Designing a minibinder against a Chromatiales chorismatase-like protein

The target was a Chromatiales protein containing a chorismatase FkbO/Hyg5-like N-terminal domain. Its binding site spanned helices, strands and loops, mixing hydrophobic side chains with many charged ones.

Target sequence: MASTDPTRAPRRDNRVAPLGALGLPDQQTRRHAGCLGIIPLTRLGGDRAADIEAFGVEPTVETRQEAGLCLARSTDFSFGVIELDEGNGLAAGTEAAYRRLFETLDPSPSPQLWRVWQYLPGINAIDPRTGLERYRLFNQGRAAAFDSAGHEVTTRSPAACALGCQPGERGRLIFLAAASPCLAIENPRQISAYHYPSDYGPQSPIFARAAMGHGVVHDWLFISGTASIVGHASQHPGDVRGQTDETLANLVAVLDTANTRQPRRARPFAFDRRTVLRVYLRDPGDLEAVRDRLAIGLEAPVAILFLQADICRSELLVEIEATLRQPRDGQPWEGDEPTIRDDGPWVPL

Starting binder, a helical protein of 92 residues: MEEVFSDLAFMIQTLELVADYYDDEEDYEAIYWLYRYLEDGNFDEVFEVLIALAERLLKNTDDPQIKRVLRQLLDNAQEVYEEYLEEERRRR

This is the structural model for those sequences.
Amino acid sequence: MASTDPTRAPRRDNRVAPLGALGLPDQQTRRHAGCLGIIPLTRLGGDRAADIEAFGVEPTVETRQEAGLCLARSTDFSFGVIELDEGNGLAAGTEAAYRRLFETLDPSPSPQLWRVWQYLPGINAIDPRTGLERYRLFNQGRAAAFDSAGHEVTTRSPAACALGCQPGERGRLIFLAAASPCLAIENPRQISAYHYPSDYGPQSPIFARAAMGHGVVHDWLFISGTASIVGHASQHPGDVRGQTDETLANLVAVLDTANTRQPRRARPFAFDRRTVLRVYLRDPGDLEAVRDRLAIGLEAPVAILFLQADICRSELLVEIEATLRQPRDGQPWEGDEPTIRDDGPWVPL
Amino acid sequence: MEEVFSDLAFMIQTLELVADYYDDEEDYEAIYWLYRYLEDGNFDEVFEVLIALAERLLKNTDDPQIKRVLRQLLDNAQEVYEEYLEEERRRR
């Protein structure tokens, strides 16, 4: 009887996989050698191709699994997951998770944070211990960790999202880091964002509207979670179709800004077959309306995943993030710094 | 079959990332059909087209790391196919 014979065919541990991947809760794969960053949200629809989003083709050369941490490294990237521990409250748990992130990245060949996905149970709920909205506690903990990390970690703003999952889920950070820093991209339509505390506040400008960077095989553009904000104000309250249109206008503005920073001979990023959109809906009943507006507003097919989430401002019904990639052309990033880094007062559009 | 679906999706994603390196429309057409077959549950077609695309990319690349990725993908595809056939037998 040889059913457990150890000399039989190799096990899955020699299987090649992309370094890291975002996936959905039902993605149970023993064959993935790296980390699977599980997005703790309910799938509402979209393309099955978008259920998994992979990064880089370089083989995983190191993995680390500890309580609340999964990390995979290639020669080019680190990808990982850190769970939030709220045993001492969300602010302390968030600070501890970000400190752990920086301690993991600082000694590595990939210390430059490009992208963070942040999923928080009950993001709009009031914390009974403090009386504060949980999103504010998260922001406090994050700011504390960034303040203690020093200037080099905080001077390269990653792309990010912060979405609310169900209260029973464990909060988490999913991250991608590289050897070289990303180029932070801002949105000229959101000029009041120059004065937004979370981006350029007195403590830490830790999130950009997008991050652009060089990988081994691809150039990447990560567009942060984007909503129907113009200047600093939410647009189209109660109007999910209007919010979707405005959000798409913001995505296009960020894309156009990123492309002004490309070398003139480089192929521009575009919303095309190499794009993944992740669309977060507060109300599952809005799926068809949002799908219809995106179908009208996008000129080419893109991979789209629809997920249910709470969004950081209660009046916002839709938030969209994007990953774009292009075959790497070997050119350095070129272009002038955007004038939108001016600290002057916000100017109404 | 959810495990087979996920394994195939990972393999298609790997091939898509490699295909971007060469930017050949014929490869993208194969990837388009791979996703269509996957969504329809036509796993036999997925395996056939996936293996053919991987072999085409392997023939076309000079990069030793990409060659290793593609060879390992082909080995993994054979392993997943054998598991798929075994599961099909048990479901009869």
């Amino acid at each position: 009887m040889a059913s457990t014979d150890p000399t039989r065919a190799p096990r899955r541990d020699n299987r090649v996989a992309p370094l890291g991947a975002l996936g959905l809760p039902d993605q149970q794969t023993r064959r993935h050698a790296g980390c699977l960053g599980i997005i703790p949200l309910t799938r509402l629809g979209g393309d099955r191709a978008a259920d998994i989003e992979a990064f880089g083709v370089e083989p995983t050369v190191e993995t680390r699994q500890e309580a609340g941490l999964c990390l995979a490294r290639s020669t080019d990237f680190s990808f990982g997951v850190i769970e939030l521990d709220e045993g001492n409250g969300l602010a302390a748990g968030t600070e501890a998770a970000y400190r752990r992130l920086f301690e993991t990245l600082d000694p590595s060949p990939s210390p430059q944070l490009w992208r963070v996905w942040q999923y928080l149970p009950g993001i709009n709920a009031i914390d009974p211990r403090t009386g504060l909205e949980r999103y504010r506690l998260f922001n406090q903990g994050r700011a504390a960790a960034f303040d203690s990390a020093g200037h080099e970690v905080t001077t390269r703003s990653p792309a990010a999202c912060a979405l609310g999952c169900q209260p029973g889920e464990r909060g988490r950070l999913i991250f991608l880091a590289a050897a070289s820093p990303c180029l932070a991209i801002e949105n000229p339509r959101q000029i009041s964002a120059y004065h937004y505390p979370s981006d350029y506040g007195p403590q830490s400008p830790i999130f950009a509207r997008a991050a652009m960077g060089h990988g081994v095989v691809h150039d990447w553009l990560f567009i942060s979670g984007t909503a129907s904000i113009v200047g600093h104000a939410s647009q189209h309250p109660g109007d999910v179709r209007g919010q979707t249109d405005e959000t798409l206008a913001n995505l296009v503005a960020v894309l156009d800004t990123a492309n002004t920073r490309q070398p003139r001979r480089a192929r521009p990023f575009a919303f095309d077959r190499r794009t993944v959109l992740r669309v977060y809906l507060r109300d599952p009943g809005d799926l068809e309306a949002v799908r219809d507006r995106l179908a009208i507003g996008l000129e080419a097919p893109v991979a789209i995943l629809f997920l249910q989430a709470d969004i950081c401002r209660s009046e916002l019904l839709v938030e969209i993030e994007a990953t774009l990639r292009q075959p790497r052309d070997g050119q350095p990033w070129e272009g002038d710094e955007p004038t939108i880094r001016d600290d002057g007062p916000w100017v109404p559009l | 079959m959810e495990e087979v679906f996920s394994d195939l999706a990972f393999m298609i994603q790997t091939l898509e990332l490699v295909a971007d390196y060469y930017d050949d429309e014929e490869d993208y057409e194969a990837i388009y059909w791979l996703y269509r077959y996957l969504e329809d549950g036509n796993f036999d077609e997925v395996f056939e087209v996936l293996i053919a695309l991987a072999e085409r990319l392997l023939k076309n690349t000079d990069d030793p790391q990409i060659k290793r990725v593609l060879r390992q993908l082909l080995d993994n595809a054979q392993e997943v196919y054998e598991e798929y056939l075994e599961e099909e037998r048990r479901r009869r």

However plausible they seem, all the structures and binding effects described here were predicted, not measured.

With E2H, D20H and V80Q, the binder was predicted to grip the target far worse than the starting design. In the binder's first helix, Asp20 had hydrogen-bonded to target His218 and formed a salt bridge with target Arg325, while the other replaced residues had only grazed the surface. Losing that negative charge was a plausible cause, but the variant could not be placed reliably. The starting design stayed.

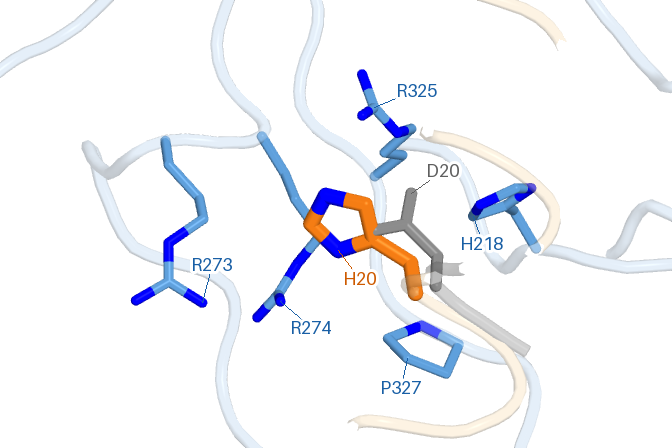
D20H overlaid on the earlier pose near target His218 and Arg325, with the old side chain gray, the new orange and target residues blue. In every panel, a dashed line is a polar contact in that particular model; the text goes by what most predictions agree on, which may be fewer bonds.

Judged against the starting design, D7E, Y21M and D62K improved predicted binding. The binder's longer Glu7 kept the salt bridge to target Arg31 and added hydrogen bonds to target Thr29 and the nearby backbone. Binder Met21 settled against hydrophobic target Val217 and Trp333, where tyrosine had made little contact, while position 62 stayed off the interface. Either set of new contacts could have helped, and all three changes were carried forward.

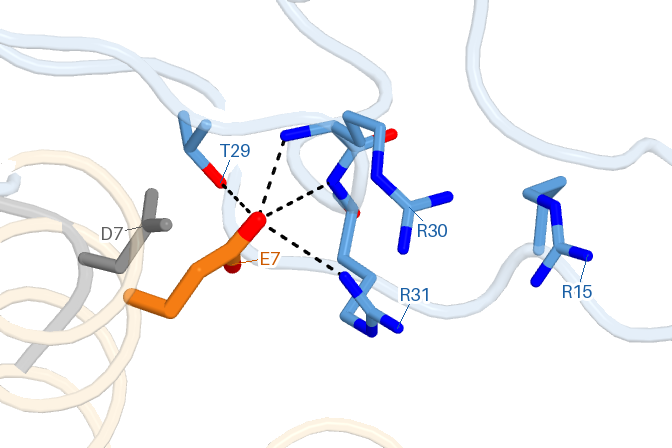
D7E beside target Thr29, Arg30 and Arg31.

With S6D, F10K, D20Q and E87M in place, modelled binding was far weaker than for the best design so far, and no dependable pose emerged. Binder Phe10 had nestled among target Ala21, His32 and Ile52, a patch probably unsuited to charged lysine. The changes also removed binder Asp20's charge and replaced Ser6, a hydrogen-bond partner of target Gln27, so no single cause could be assigned.

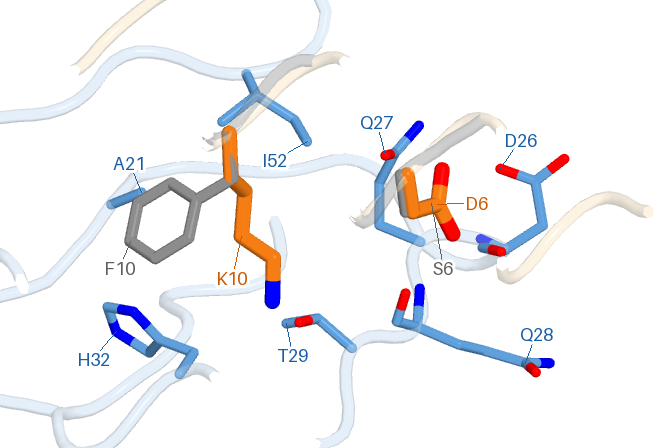
F10K and S6D overlaid on the earlier pose near target Gln27, His32 and Ile52.

Predicted affinity for the Q13H, D63A and E83K variant fell steeply. Binder Gln13 had hydrogen-bonded to the backbone of target Ala49, Ile52 and Ala54, whereas histidine hardly engaged it. Binder Lys83 lost glutamate's salt bridges to target Arg30 and Arg31. The binder shifted, and new packing elsewhere apparently could not repay these losses.

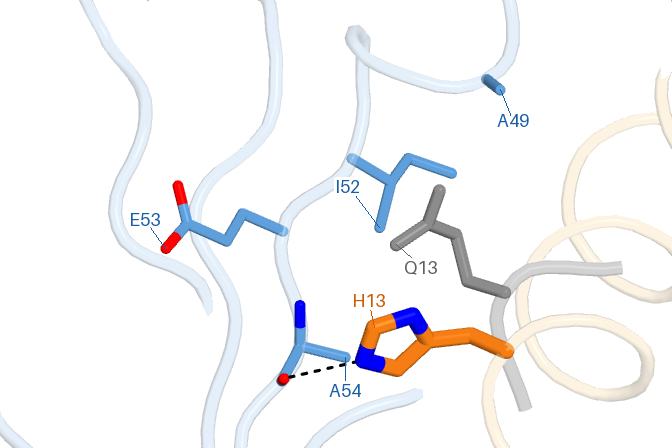
Q13H beside target Ala49, Ile52 and Ala54.

With E3L, L17M, D20N and T61N, the binder was expected to grip far less well, and its position became uncertain. Binder Leu17 had lain against a target patch including Ala54, Val57 and His218, and Asp20 had paired with target Arg274 and Arg325. Asparagine preserves aspartate's shape without its charge, which offered one explanation. Binder positions 3 and 61 had made little or no contact.

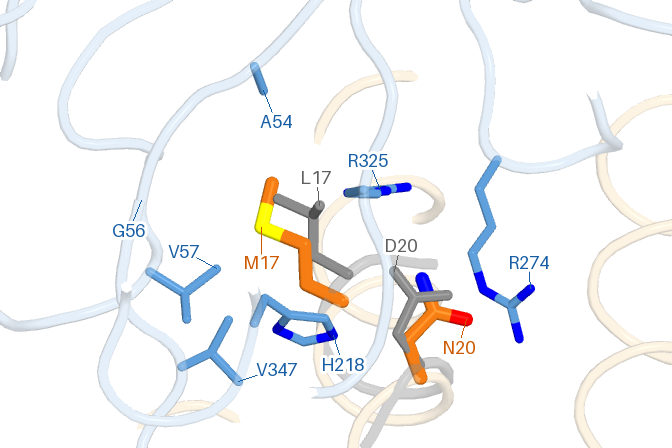
L17M and D20N near target Val57, His218, Arg274 and Arg325.

Compared with the best design so far, E7D, Y28H, Q65R and R90E left predicted binding about the same. Binder Asp7 retained only its salt bridge to target Arg31, while binder His28 and Arg65 hydrogen-bonded to target Arg273 and Thr75, respectively. Either gains offset losses, or glutamate's extra reach mattered little. These changes were not kept.

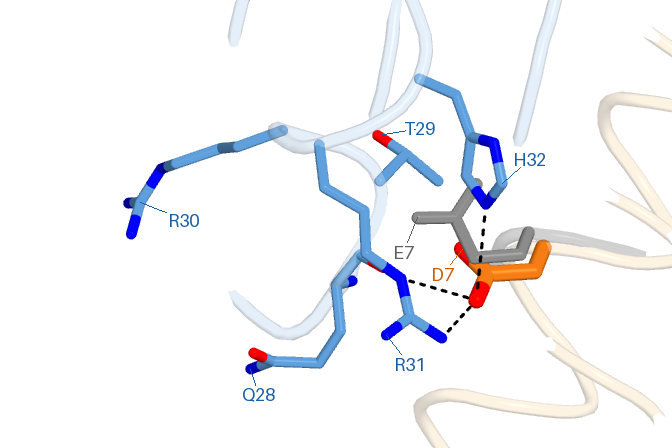
E7D beside target Thr29, Arg30 and Arg31.

With A9S, D23Q, Y35K and E39N in place, computed binding was stronger than for the best design so far. Binder Glu39 had sat near the negatively charged target Asp47, so neutral asparagine may have relieved repulsion. In a binder loop, Gln23 traded salt bridges for a hydrogen bond to target Arg267 and contact with target Pro327. Binder Ser9 and Lys35 still met target Ile52 and Ala49, although the pose shifted. All four changes were adopted.

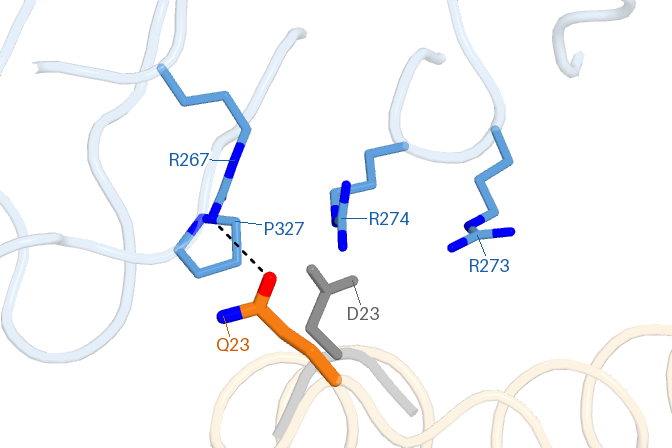
D23Q beside target Arg267, Arg274 and Pro327.

Predicted affinity for the L17I, E25D and D63S variant held about level. The binder moved, and its Ile17 rested against target Val217, His218 and Val347, while its Asp25 and Ser63 made no lasting contact. The surface seemed able to accommodate another hydrophobic shape, but the changes were not retained.

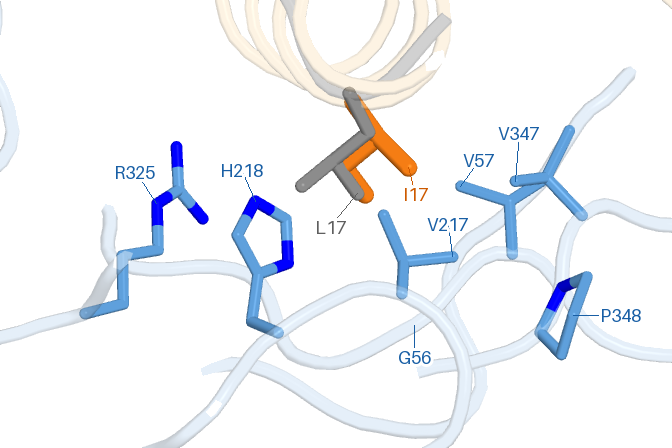
L17I near target Val217, His218 and Val347, with the old binder overlaid on the new pose.

With L17M, Q72E and N76D, the binder's predicted grip was about the same, and the best design so far stood. Binder Met17 preserved most of leucine's contacts, suggesting that methionine alone had not caused the earlier steep loss. In the binder's fourth helix, Glu72 paired with target Arg11 and Arg15, and Asp76 hydrogen-bonded to target His32. The contacts did not explain why these additions brought no gain.

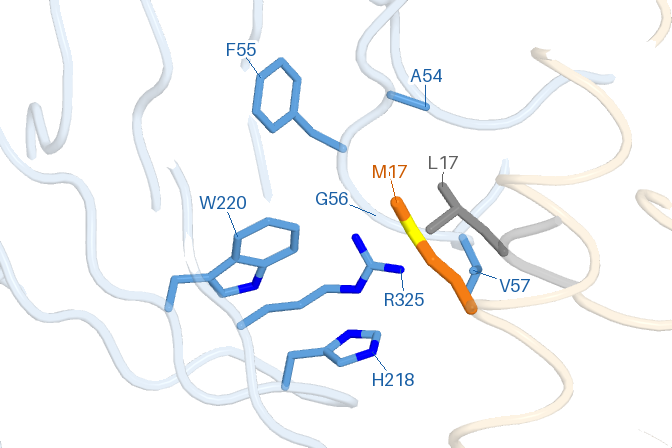
L17M beside target Ala54, Val57, His218 and Trp220.

Judged against the best design so far, M11Q, Q13E and Q72E diminished predicted binding. Binder position 11 remained out of contact, and Glu72 repeated the salt bridges just seen, which pointed toward position 13. Glutamine's amide can donate hydrogen bonds and charged glutamate cannot, a likely reason the bonds to the backbone of target Ala49 and Ile52 disappeared.

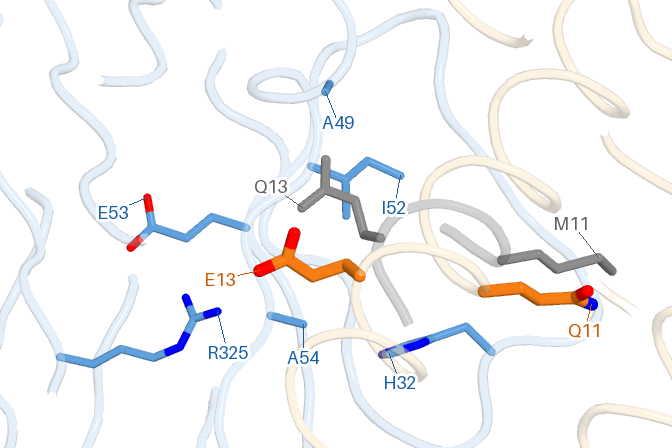
Q13E and M11Q with target His32, Ala49, Ile52 and Ala54.

With S6H, Q23Y, I66Y and N76Q in place, modelled binding was far weaker. Yet each larger side chain found partners: binder His6 hydrogen-bonded to target Gln27, Tyr23 reached target Trp333, Tyr66 bonded to target Glu58, and Gln76 bonded to the backbone of target Val16. The hydrogen bond to target Arg267 and some packing elsewhere were lost, but the contacts did not account for so large a decline.

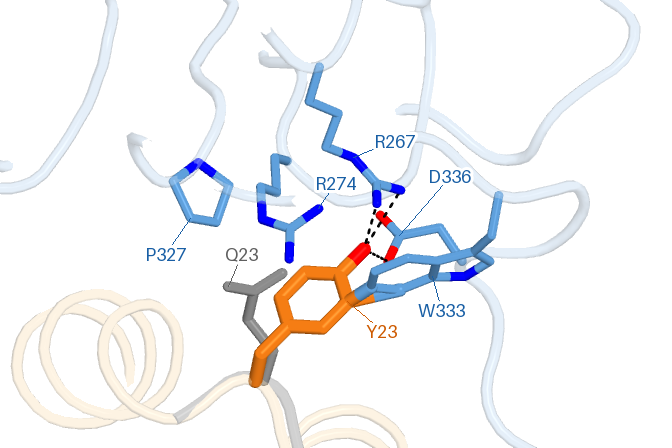
Q23Y near target Arg267, Pro327 and Trp333, with the old binder overlaid on the new pose.

Predicted affinity for the S6V, D63N, V69A and L73V variant went up. Binder Val6 added hydrophobic contact with target Ile52. Binder Asn63 replaced an aspartate close to the like-charged target Glu58 and hydrogen-bonded to the backbone of target Trp333. In a shifted pose, the binder's smaller Ala69 and Val73 met target Pro345 and Val16, perhaps letting the fourth helix seat better. The changes were carried forward together, their separate contributions unknown.

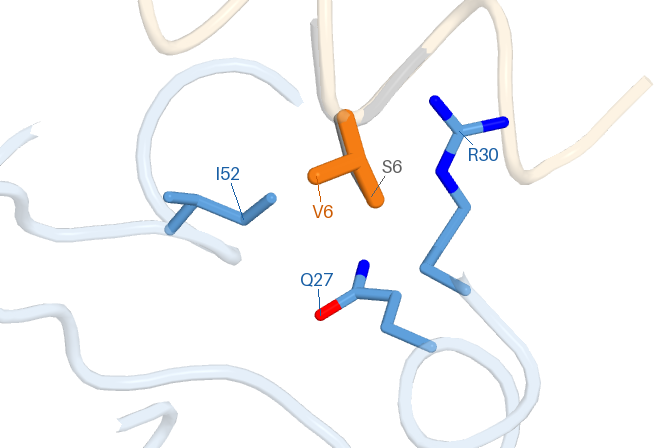
S6V near target Gln27 and Ile52, with the old binder overlaid on the new pose.

With V4D, E7D, E25Q and A69F, the binder was predicted to hold the target far more weakly. Binder positions 7 and 25 lost their salt bridges to target Arg15 and Arg273, while position 4 remained out of contact. Binder Phe69 lay against target Val16 and Ala17 instead of Pro345, and its bulk may have helped drive the accompanying shift in pose.

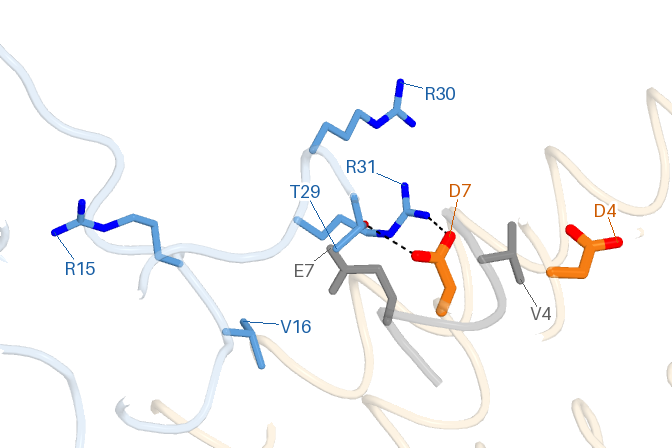
E7D and V4D with target Arg15, Thr29 and Arg31.

Relative to the best design so far, E16M, D20L, I66V and E83R greatly reduced computed binding. Binder Met16 and Leu20 gave up salt bridges at the target's Arg274 and Arg325 patch, although leucine still packed there. Binder Val66 lost contact with target Trp333, and Arg83 put a positive charge beside target Arg15. Poorer charge matching probably contributed.

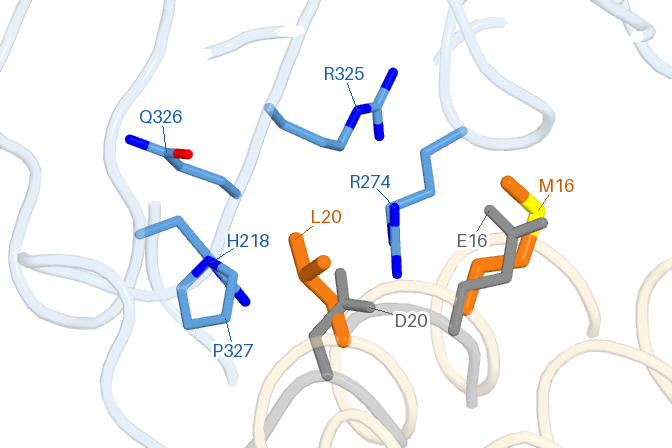
D20L and E16M near target His218, Arg274 and Arg325.

With E7D, S9Y, D20N and Q72F in place, predicted binding was far weaker than for the best design so far. Binder Tyr9 and Phe72 broadened their contacts, the latter reaching target Pro345 and Trp346, and binder Asp7 paired with target Arg15 and Arg31. Binder Asn20 still made hydrogen bonds but no salt bridges, and binder Glu2 and Phe5 lost contacts. This again suggested, without isolating it, a need for charge at position 20.

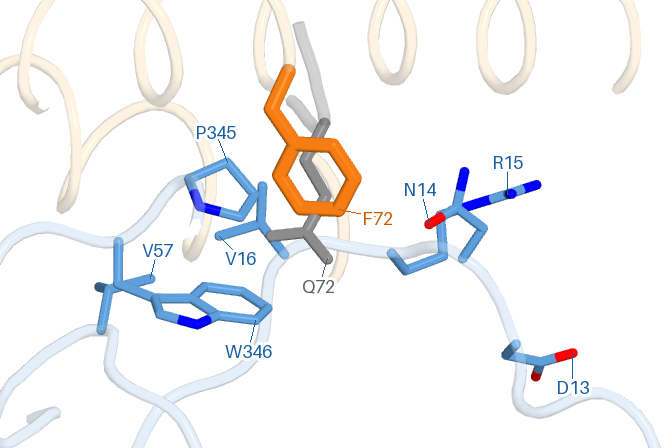
Q72F beside target Arg15, Val16, Pro345 and Trp346.

The best design overall combined S6V, D7E, A9S, Y21M, D23Q, Y35K, E39N, D62K, D63N, V69A and L73V. It was predicted to bind far better than the start, with a confidently modelled interface.

Final sequence: MEEVFVELSFMIQTLELVADMYQDEEDYEAIYWLKRYLNDGNFDEVFEVLIALAERLLKNTKNPQIKRALRQVLDNAQEVYEEYLEEERRRR

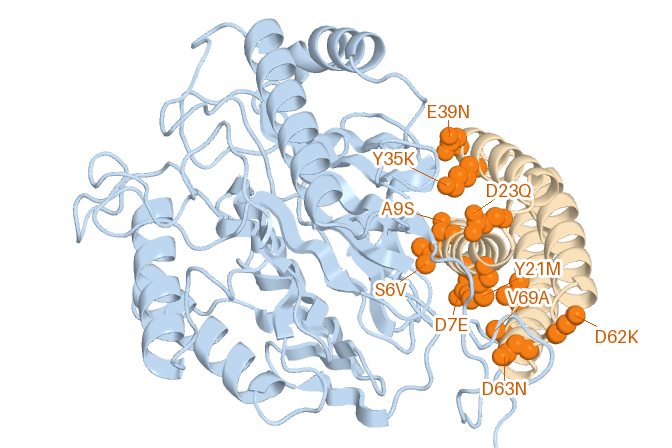
The final complex, with the target pale blue, the binder pale orange and side chains differing from the start as orange spheres.

The predictions favored a binder anchored by its first helix. There, Phe10, Leu17 and Met21 supplied hydrophobic contact around target Ile52, His218 and Trp333, with isoleucine or methionine apparently tolerable at 17. Binder Gln13 offered an amide to the target backbone, while acidic Glu16 and Asp20 faced target Arg325. Every design replacing binder Gln13 or Asp20 fared worse, though always alongside other changes.

Around that core, the predictions favored acids at binder positions 7, 79 and 83 facing target Arg15, but neutral amides at 39 and 63, where acids had met like charges. Small hydrophobic residues appeared to suit binder positions 6, 69 and 73. The outcomes argued against putting charge at position 10, removing the acids at 20 and 83, or adding aromatic bulk merely to touch more of the target.